A proline set within a helix marks the binding site on the PAH domain of human paired amphipathic helix protein Sin3a. The binder was an antibody Fv, numbered sequentially along each chain. All structures and binding outcomes described here came from computational prediction, not measurement.

Target: SKHGGGTESLFFDKVRKALRSAEAYENFLRCLVIFNQEVISRAELVQLVSPFLGKFPELFNWFKNFLGYK

Starting design: VH: QVQLQQSGPRLVRPSQTLSLTCAISGDSVSNTNSAWSWIRQSPSRGLEWLGRTLLRKKWYDDYAVSVKSRITVNPDTSRNQFTLQLNSVTPEDTALYYCARSYETSSSGYYYFDYWGQGTLVTVSS VL: QSALTQPASVSGSPGQSITISCTGTSSNIGAYNFISWYQQHPDKAPKVLLYEVSKRPSGVSSRFSGSKSGNTASLTISGLQAEDQADYHCSSLDGGLQLVFGGGTKLTVL

The predicted pose of the binder on its target:
């Protein structure tokens, strides 16, 4: 999951601004941490982040493409 | 067939460490489809999930926010058991402590407890 | 206190149906279907009745059913029997990957 740093940084900045809550953003990031530690699958990650990204279709679609998720 | 058998002291003094052990039969603590939790119950707070340990490619620990600064859950693969350590206890930690298993066979992530230990009433008192 | 709110007590007569509610927020019950229910008799460990809102493990009677609407999950027990007298607990996954429980409901069968 290595990509250009500018593109990924822009995505995370947009999510942080879209969620408008430091707590919500930290909870979103915690889902990514456990995915990177291989505790959950790609499909589980998409399910767990849907409450955070589901209201923002462009961000959610970018995220799914970033993961290689169909 | 899965059985969880708890052991450990029932009286702990304030400021000390509460330590409990959960021995597993019928499953392995290192089973990558299982997760191993500690849950406690008190009259004033009801059931509280405290934390868990599980093995995927690496051991992962996940703790309740309320205790994360004081808790450690450790697997012991050689004895097929896992332990709870809760540091700096106060009388508020007096509770009936349970160990429990979660079993996940798919990517859907089942977050329920299908087997429970018998419970250990721990009193924190001077 | 409890992240999920349950009534403290509920009563019913043998043969009747009763429903126990479990109300949370948009960050737990409203967000996920990882909701489970446990029955606990006196001096016994809890026993799972339902998971993922409404699924029953093998060996659990079809008299126990579950549902959710918005931020509220419900356990319904039909055909009440004397052995149903127990405490009932709900739980849910919360947005911070925490597992949270309700305060419990004492069911009395009269």
């Amino acid at each position: 999951s290595k990509h250009g740093g500018g593109t990924e940084s822009l995505f995370f900045d947009k999510v942080r601004k879209a969620l408008r809550s430091a707590e919500a953003y930290e909870n979103f990031l915690r889902c990514l941490v456990i995915f990177n530690q291989e505790v959950i699958s790609r499909a589980e990650l998409v399910q767990l982040v849907s409450p955070f990204l589901g209201k923002f279709p462009e961000l959610f679609n970018w995220f799914k493409n970033f993961l290689g998720y169909k | 067939q899965v059985q969880l058998q708890q052991s450990g002291p029932r009286l702990v003094r304030p400021s000390q460490t509460l330590s409990l052990t959960c021995a597993i039969s019928g499953d392995s603590v290192s089973n990558t489809n299982s997760a191993w939790s500690w849950i406690r119950q008190s009259p004033s707070r009801g059931l509280e999930w405290l934390g868990r340990t599980l093995l995927r490619k690496k051991w992962y620990d996940d703790y309740a926010v309320s205790v994360k600064s004081r808790i450690t859950v450790n697997p012991d693969t050689s004895r097929n058991q896992f332990t709870l350590q809760l540091n700096s206890v106060t009388p508020e930690d007096t509770a009936l402590y349970y160990c429990a298993r979660s079993y996940e066979t798919s990517s859907s992530g089942y977050y329920y407890f299908d087997y429970w230990g018998q419970g250990t009433l721990v009193t924190v008192s001077s | 206190q409890s992240a999920l709110t349950q009534p403290a007590s509920v009563s019913g007569s043998p043969g009747q149906s009763i429903t126990i509610s479990c109300t949370g927020t948009s960050s737990n019950i409203g967000a996920y279907n990882f909701i489970s229910w446990y029955q606990q008799h006196p001096d016994k460990a809890p026993k799972v009745l339902l998971y993922e809102v409404s699924k029953r493990p093998s060996g659990v009677s079809s008299r126990f059913s579950g549902s959710k609407s918005g931020n509220t999950a419900s356990l319904t027990i039909s055909g009440l029997q004397a052995e149903d007298q127990a405490d009932y607990h709900c739980s849910s996954l919360d947005g911070g990957l925490q597992l949270v429980f309700g305060g419990g409901t004492k069911l009395t069968v009269l």

## Round 1

The variant with heavy-chain p.Gly109Asn and light-chain p.Tyr32Thr/p.Leu97Gln was predicted to lose much affinity relative to the starting design, the first incumbent. Light-chain Tyr32 had hydrogen-bonded to the backbone of target Leu48, while light-chain Leu97 lay against target Arg30, Cys31, Ile34 and Leu48. The variant could not be placed reliably, perhaps because it offered less nonpolar surface.

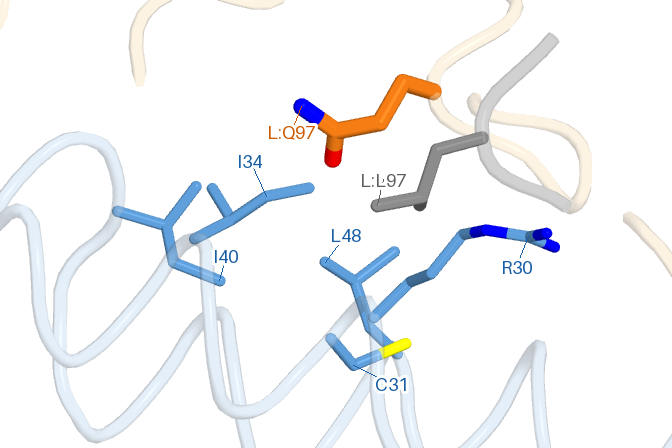
Light-chain p.Leu97Gln, old side chain gray and new orange, with target Arg30, Cys31, Ile34 and Leu48 in blue. In every panel, a dashed line is a polar contact in that particular model; the text follows the consensus of the predictions, so the two can differ.

## Round 2

With heavy-chain p.Tyr60Trp, predicted binding improved. The indole kept the tyrosine's packing against target Ile34 and Val39 and hydrogen-bonded to target Gln37, which may explain the gain. The backbone of light-chain Gly96 also bonded to target Asn27. This variant became the incumbent.

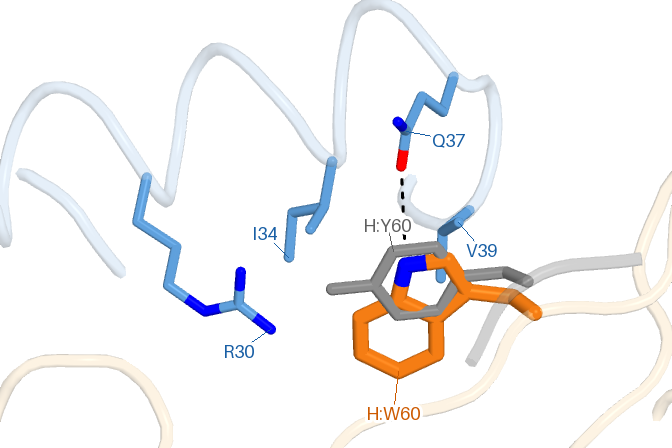
Heavy-chain p.Tyr60Trp with target Ile34, Gln37 and Val39.

## Round 3

Heavy-chain p.Arg56Tyr with light-chain p.Tyr32Ile/p.Gly96Tyr was modelled as probably far looser than the incumbent. The original residues had all made hydrogen bonds, respectively to target Val39, to Leu48, and to Asn27 and Arg30. No dependable binding geometry emerged to show which loss mattered.

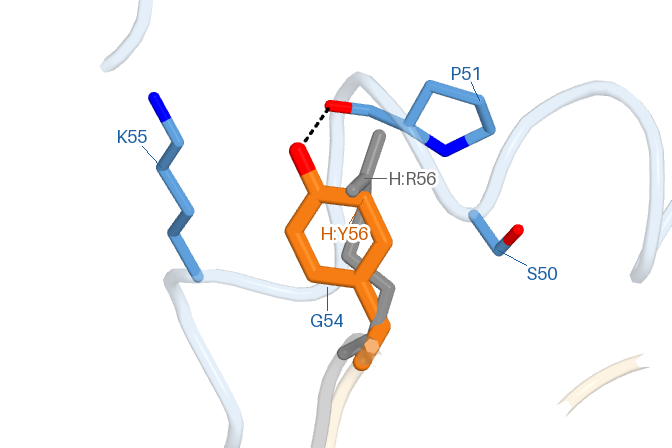
Heavy-chain p.Arg56Tyr, old binder overlaid on the new pose, with target Pro51 and Lys55.

## Round 4

For heavy-chain p.Gly109His with light-chain p.Tyr32Gly/p.Leu97Tyr, the computed outcome was strongly negative. Glycine removed the ring that had covered target Leu48 and Pro51, and tyrosine may have been too bulky for the leucine's place beside target Ile34. The new contacts were uncertain.

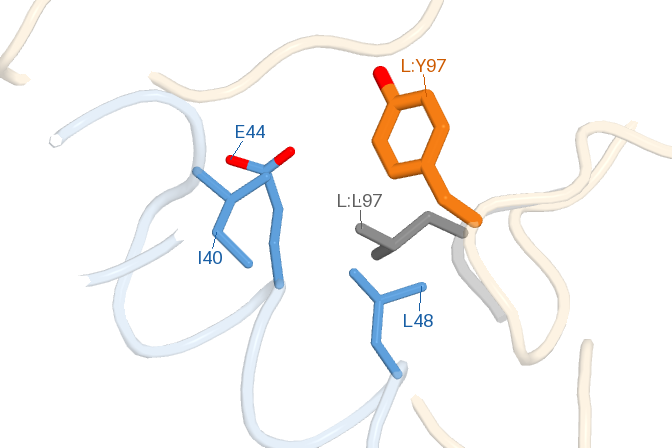
Light-chain p.Leu97Tyr, old binder overlaid on the new pose, with target Ile40, Glu44 and Leu48.

## Round 5

Heavy-chain p.Trp60Tyr with light-chain p.Phe34Tyr/p.Gly95Leu left the antibody a much stronger predicted binder. Light-chain Gly95 had only grazed target Asn27, whereas leucine reached target Pro51 and Phe52, plausibly burying their nonpolar rings. Light-chain Tyr34 settled against target Leu48, and the heavy-chain reversion gave up the hydrogen bond to target Gln37. All three mutations passed into the new incumbent.

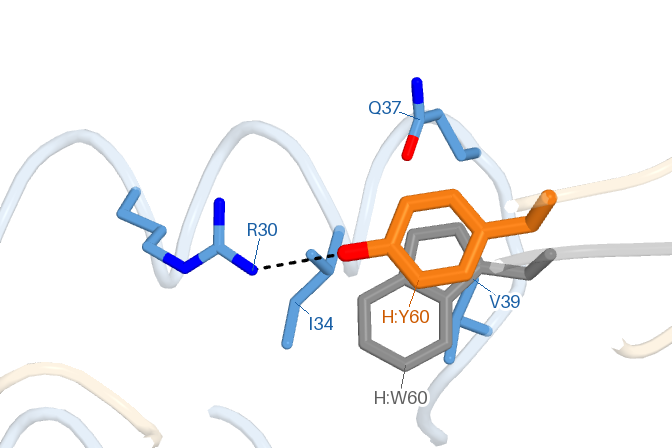
Heavy-chain p.Trp60Tyr with target Ile34, Gln37 and Val39.

## Round 6

The variant with heavy-chain p.Asn33Ser/p.Ser106Asp and light-chain p.Pro57Ala was expected to keep roughly the incumbent's affinity. None of these positions held a steady target contact before or after, and the mutations were not retained.

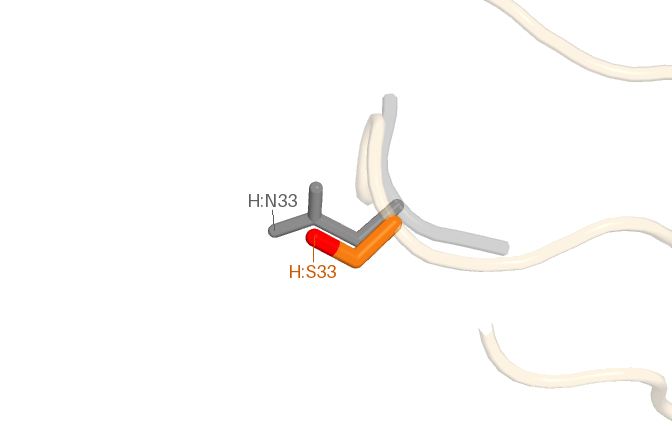
Heavy-chain p.Asn33Ser, with no target residue close enough to draw.

## Round 7

With heavy-chain p.Ser106Asp/p.Tyr110Thr and light-chain p.Leu99Ile, predicted binding persisted essentially unchanged. Of the three, only heavy-chain Tyr110 had even brushed the target, at Val39, so its ring appeared dispensable. The incumbent stayed.

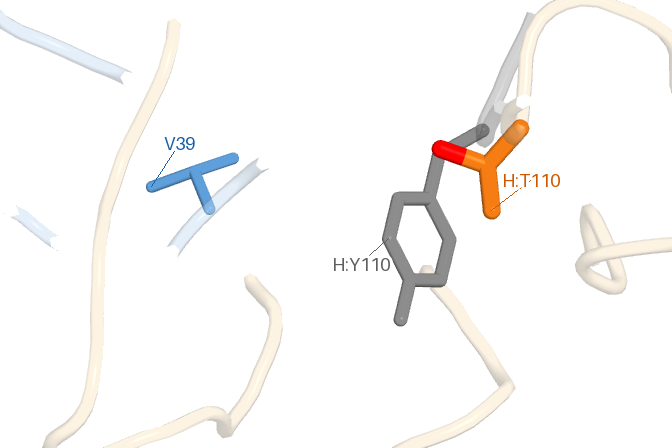
Heavy-chain p.Tyr110Thr with target Val39.

## Round 8

Light-chain p.Tyr32Met/p.Leu95Met/p.Leu97Tyr was predicted to bind far more loosely. Light-chain Met32, lacking a hydroxyl, lost the bond to the backbone of target Leu48 and most of its packing. Light-chain Tyr97 no longer met target Arg30 or Cys31. Light-chain Met95 still covered target Pro51 and Phe52, making the other two mutations likelier causes.

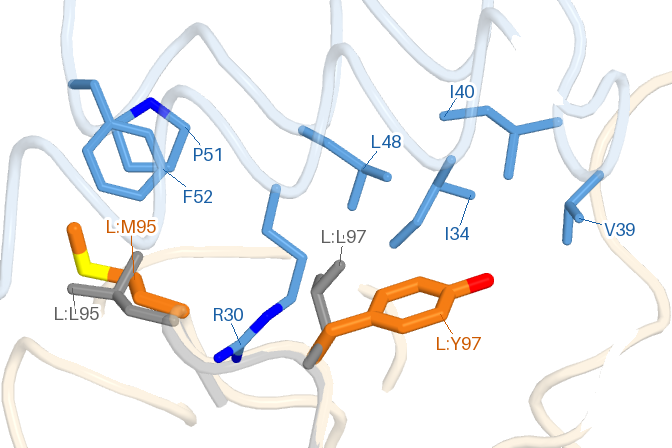
Light-chain p.Leu95Met/p.Leu97Tyr with target Ile34, Leu48, Pro51 and Phe52.

## Round 9

For heavy-chain p.Tyr111Asn with light-chain p.Tyr32Glu/p.Leu97Met, the computed effect on binding was sharply negative. The tyrosines had hydrogen-bonded to target Glu44 and Leu48, respectively, and the leucine had packed around target Ile34. A carboxylate near nonpolar target Leu48 and Pro51 was plausibly costly, but the modelled complex was too uncertain to confirm this.

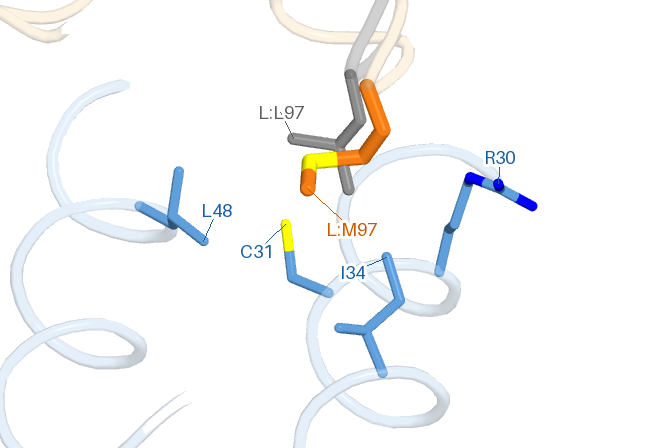
Light-chain p.Leu97Met with target Arg30, Cys31, Ile34 and Leu48.

## Round 10

Heavy-chain p.Thr32Arg/p.Thr105Gly with light-chain p.Tyr34Phe left an about equally good predicted binder, and the incumbent stood. The heavy-chain positions made no lasting contact, and the light-chain ring traded target Leu48 for Gln47. Its hydroxyl thus seemed unimportant, pointing indirectly to light-chain Leu95 as the main contributor in round 5.

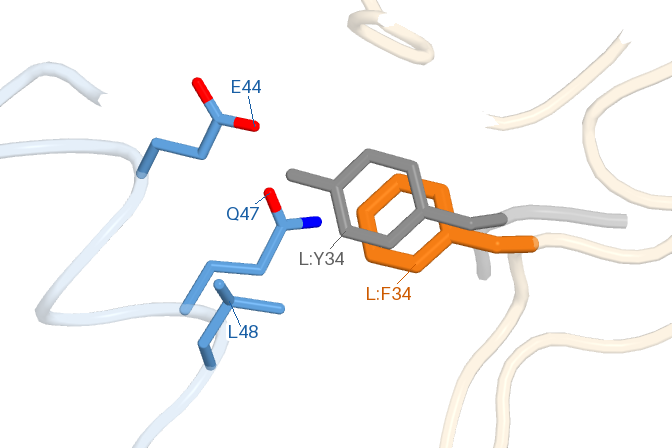
Light-chain p.Tyr34Phe with target Glu44, Gln47 and Leu48.

## Round 11

The variant with heavy-chain p.Lys57Arg/p.Tyr60Trp and light-chain p.Leu97Asp was predicted to lose much affinity. It had no trustworthy placement. Arginine preserved the charge that had paired with target Glu38, and tryptophan had helped earlier, so suspicion fell on aspartate, a poor partner for target Ile34 and Leu48.

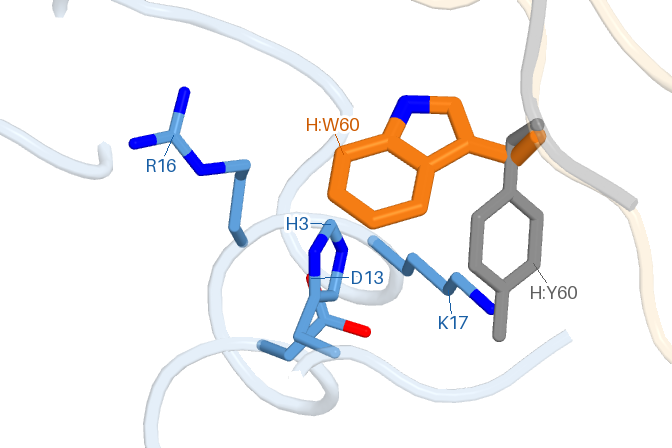
Heavy-chain p.Tyr60Trp, old binder overlaid on the new pose, with target Asp13, Arg16 and Lys17.

## Round 12

With heavy-chain p.Tyr60Ile and light-chain p.Leu95His/p.Gly96Ser, predicted binding deteriorated. The shorter heavy-chain Ile60 lost contact with target Ile34. Light-chain His95 still met target Pro51 and Phe52, though its polar ring may have suited them less well. Light-chain Ser96, like the glycine, only skimmed the target.

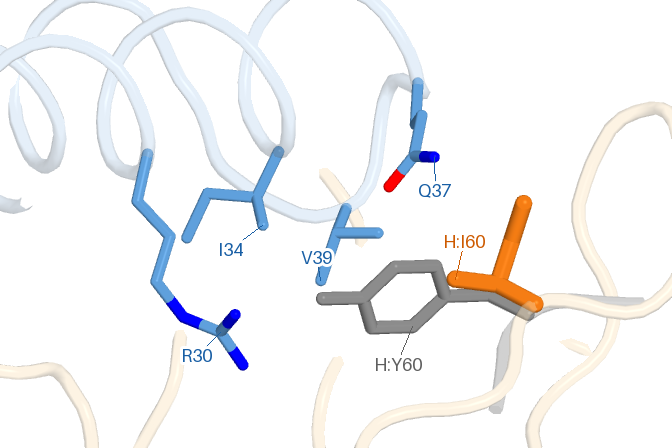
Heavy-chain p.Tyr60Ile with target Ile34, Gln37 and Val39.

## Round 13

Heavy-chain p.Lys57Leu/p.Tyr60Asp with light-chain p.Gly96Ser was modelled as probably much looser than the incumbent. Leucine touched target Glu38 but could not keep the lysine's salt bridge. Aspartate lost target Ile34 and Gln37, and may have been repelled by that acidic loop. A backbone hydrogen bond from light-chain Ser96 to target Arg30 did not compensate.

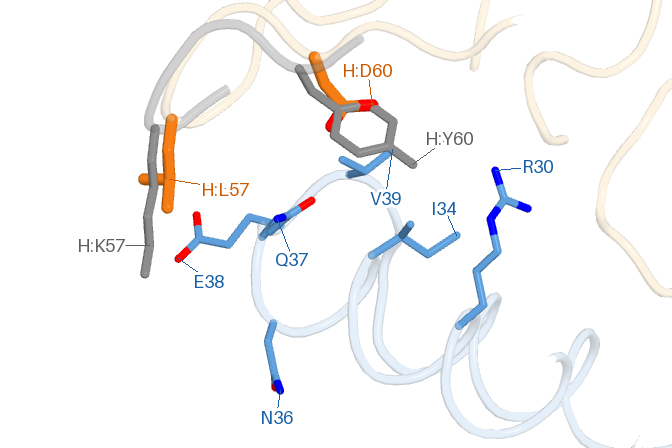
Heavy-chain p.Lys57Leu/p.Tyr60Asp with target Ile34, Gln37, Glu38 and Val39.

## Round 14

For heavy-chain p.Lys58Gly/p.Ser106Asp with light-chain p.Leu99Ile, the computed outcome was slightly positive, and all three mutations were carried forward. None of these positions steadily touched the target, before or after. Elsewhere, heavy-chain Leu54 gained packing against target Val39, while heavy-chain Arg56 lost its bond to the backbone of target Glu38. The contacts did not clearly explain the small gain.

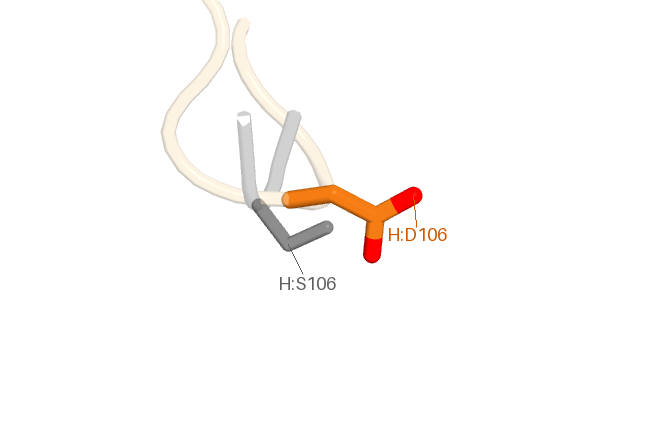
Heavy-chain p.Ser106Asp, with no target residue close enough to draw.

## Round 15

Heavy-chain p.Tyr60Met left a predicted binder about as good as the incumbent, which was kept. Methionine preserved packing against target Ile34 and Val39 and added Gln37, suggesting that nonpolar reach mattered more here than aromaticity.

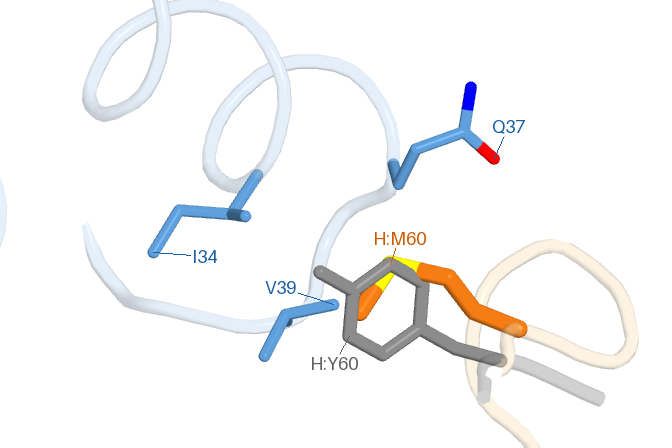
Heavy-chain p.Tyr60Met with target Ile34, Gln37 and Val39.

## Round 16

The variant with heavy-chain p.Arg56Asn/p.Tyr60Ile and light-chain p.Ala31Trp was expected to lose a great deal of affinity. The heavy-chain mutations shortened side chains that had rested on target Glu38, Ile34 and Val39, while tryptophan added bulk where alanine had grazed target Pro51. Without a credible complex, the cause remained unresolved.

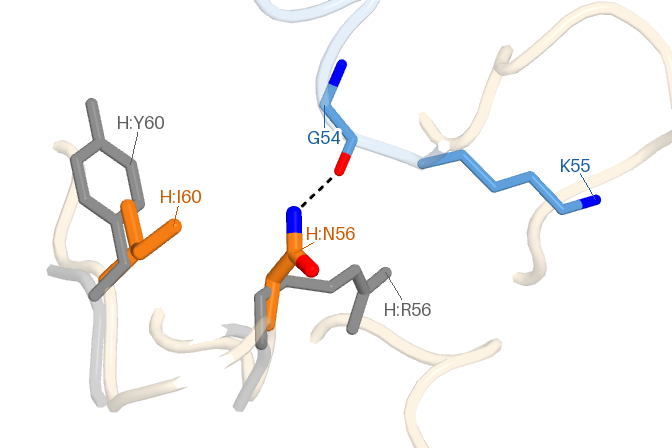
Heavy-chain p.Arg56Asn/p.Tyr60Ile, old binder overlaid on the new pose, with target Gly54 and Lys55.

## Round 17

With light-chain p.Gly96Ser, predicted binding remained about the same, and the incumbent stayed. Both residues made only glancing contact with target Asn27 and Arg30. The losses in rounds 12 and 13 therefore probably arose from the accompanying mutations.

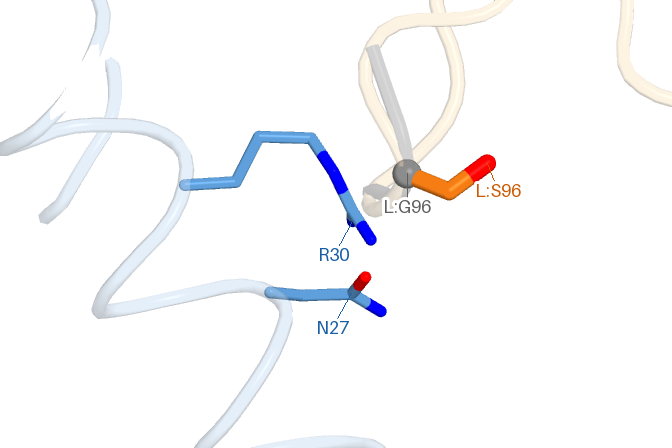
Light-chain p.Gly96Ser with target Asn27 and Arg30.

## Round 18

Heavy-chain p.Leu54Phe/p.Lys57Arg with light-chain p.Leu95Asn was predicted to bind far more loosely. Phenylalanine kept the contact with target Val39, and arginine formed a salt bridge with target Glu38, but asparagine lost target Pro51. A polar amide on that nonpolar patch was a plausible cause, although heavy-chain Tyr60 also lost target Ile34 and heavy-chain Tyr111 its bond to target Glu44.

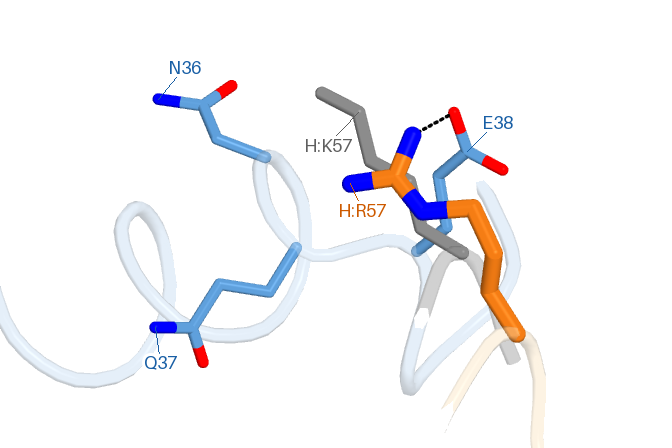
Heavy-chain p.Lys57Arg with target Asn36, Gln37 and Glu38.

## The design and its target

The best design came from round 14 and was predicted to bind far better than the start, with a confidently modelled interface. It carried heavy-chain p.Lys58Gly/p.Ser106Asp and light-chain p.Phe34Tyr/p.Gly95Leu/p.Leu99Ile.

Final design: VH: QVQLQQSGPRLVRPSQTLSLTCAISGDSVSNTNSAWSWIRQSPSRGLEWLGRTLLRKGWYDDYAVSVKSRITVNPDTSRNQFTLQLNSVTPEDTALYYCARSYETDSSGYYYFDYWGQGTLVTVSS VL: QSALTQPASVSGSPGQSITISCTGTSSNIGAYNYISWYQQHPDKAPKVLLYEVSKRPSGVSSRFSGSKSGNTASLTISGLQAEDQADYHCSSLDLGLQIVFGGGTKLTVL

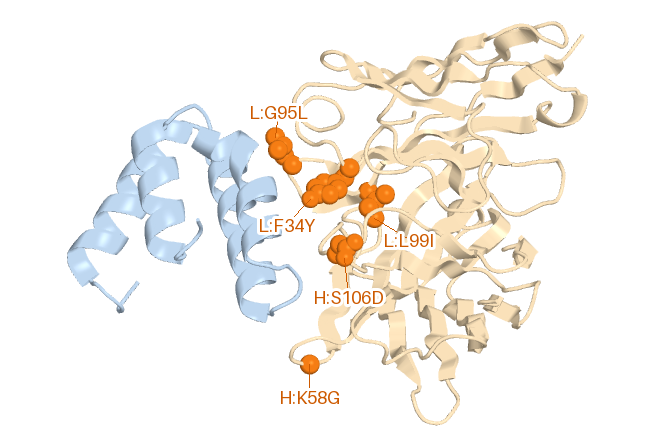
The final complex, target pale blue and binder pale orange, with side chains that differ from the start as orange spheres.

The predictions favored nonpolar cover for the target's helices. Light-chain Leu95 lay on target Pro51 and Phe52, and light-chain Leu97 on target Arg30, Cys31, Ile34 and Leu48. Light-chain Tyr32 combined packing against target Leu48 and Pro51 with a hydrogen bond to the target backbone. Either tyrosine or phenylalanine served at light-chain position 34.

Around the target's loop, they favored a long, largely nonpolar residue at heavy-chain position 60, spanning target Ile34 and Val39. Tyrosine and methionine were comparable, and tryptophan did better when tested alone. The best design also kept basic heavy-chain Arg56 and Lys57 beside target Glu38, heavy-chain Leu54 on target Val39, and heavy-chain Tyr111 bonded to target Glu44.

The predictions disfavored replacing light-chain Tyr32, light-chain Leu97 or heavy-chain Arg56, making light-chain position 95 polar, or shortening heavy-chain position 60 to isoleucine or aspartate. Because those mutations always came with others, their individual costs remained inferences.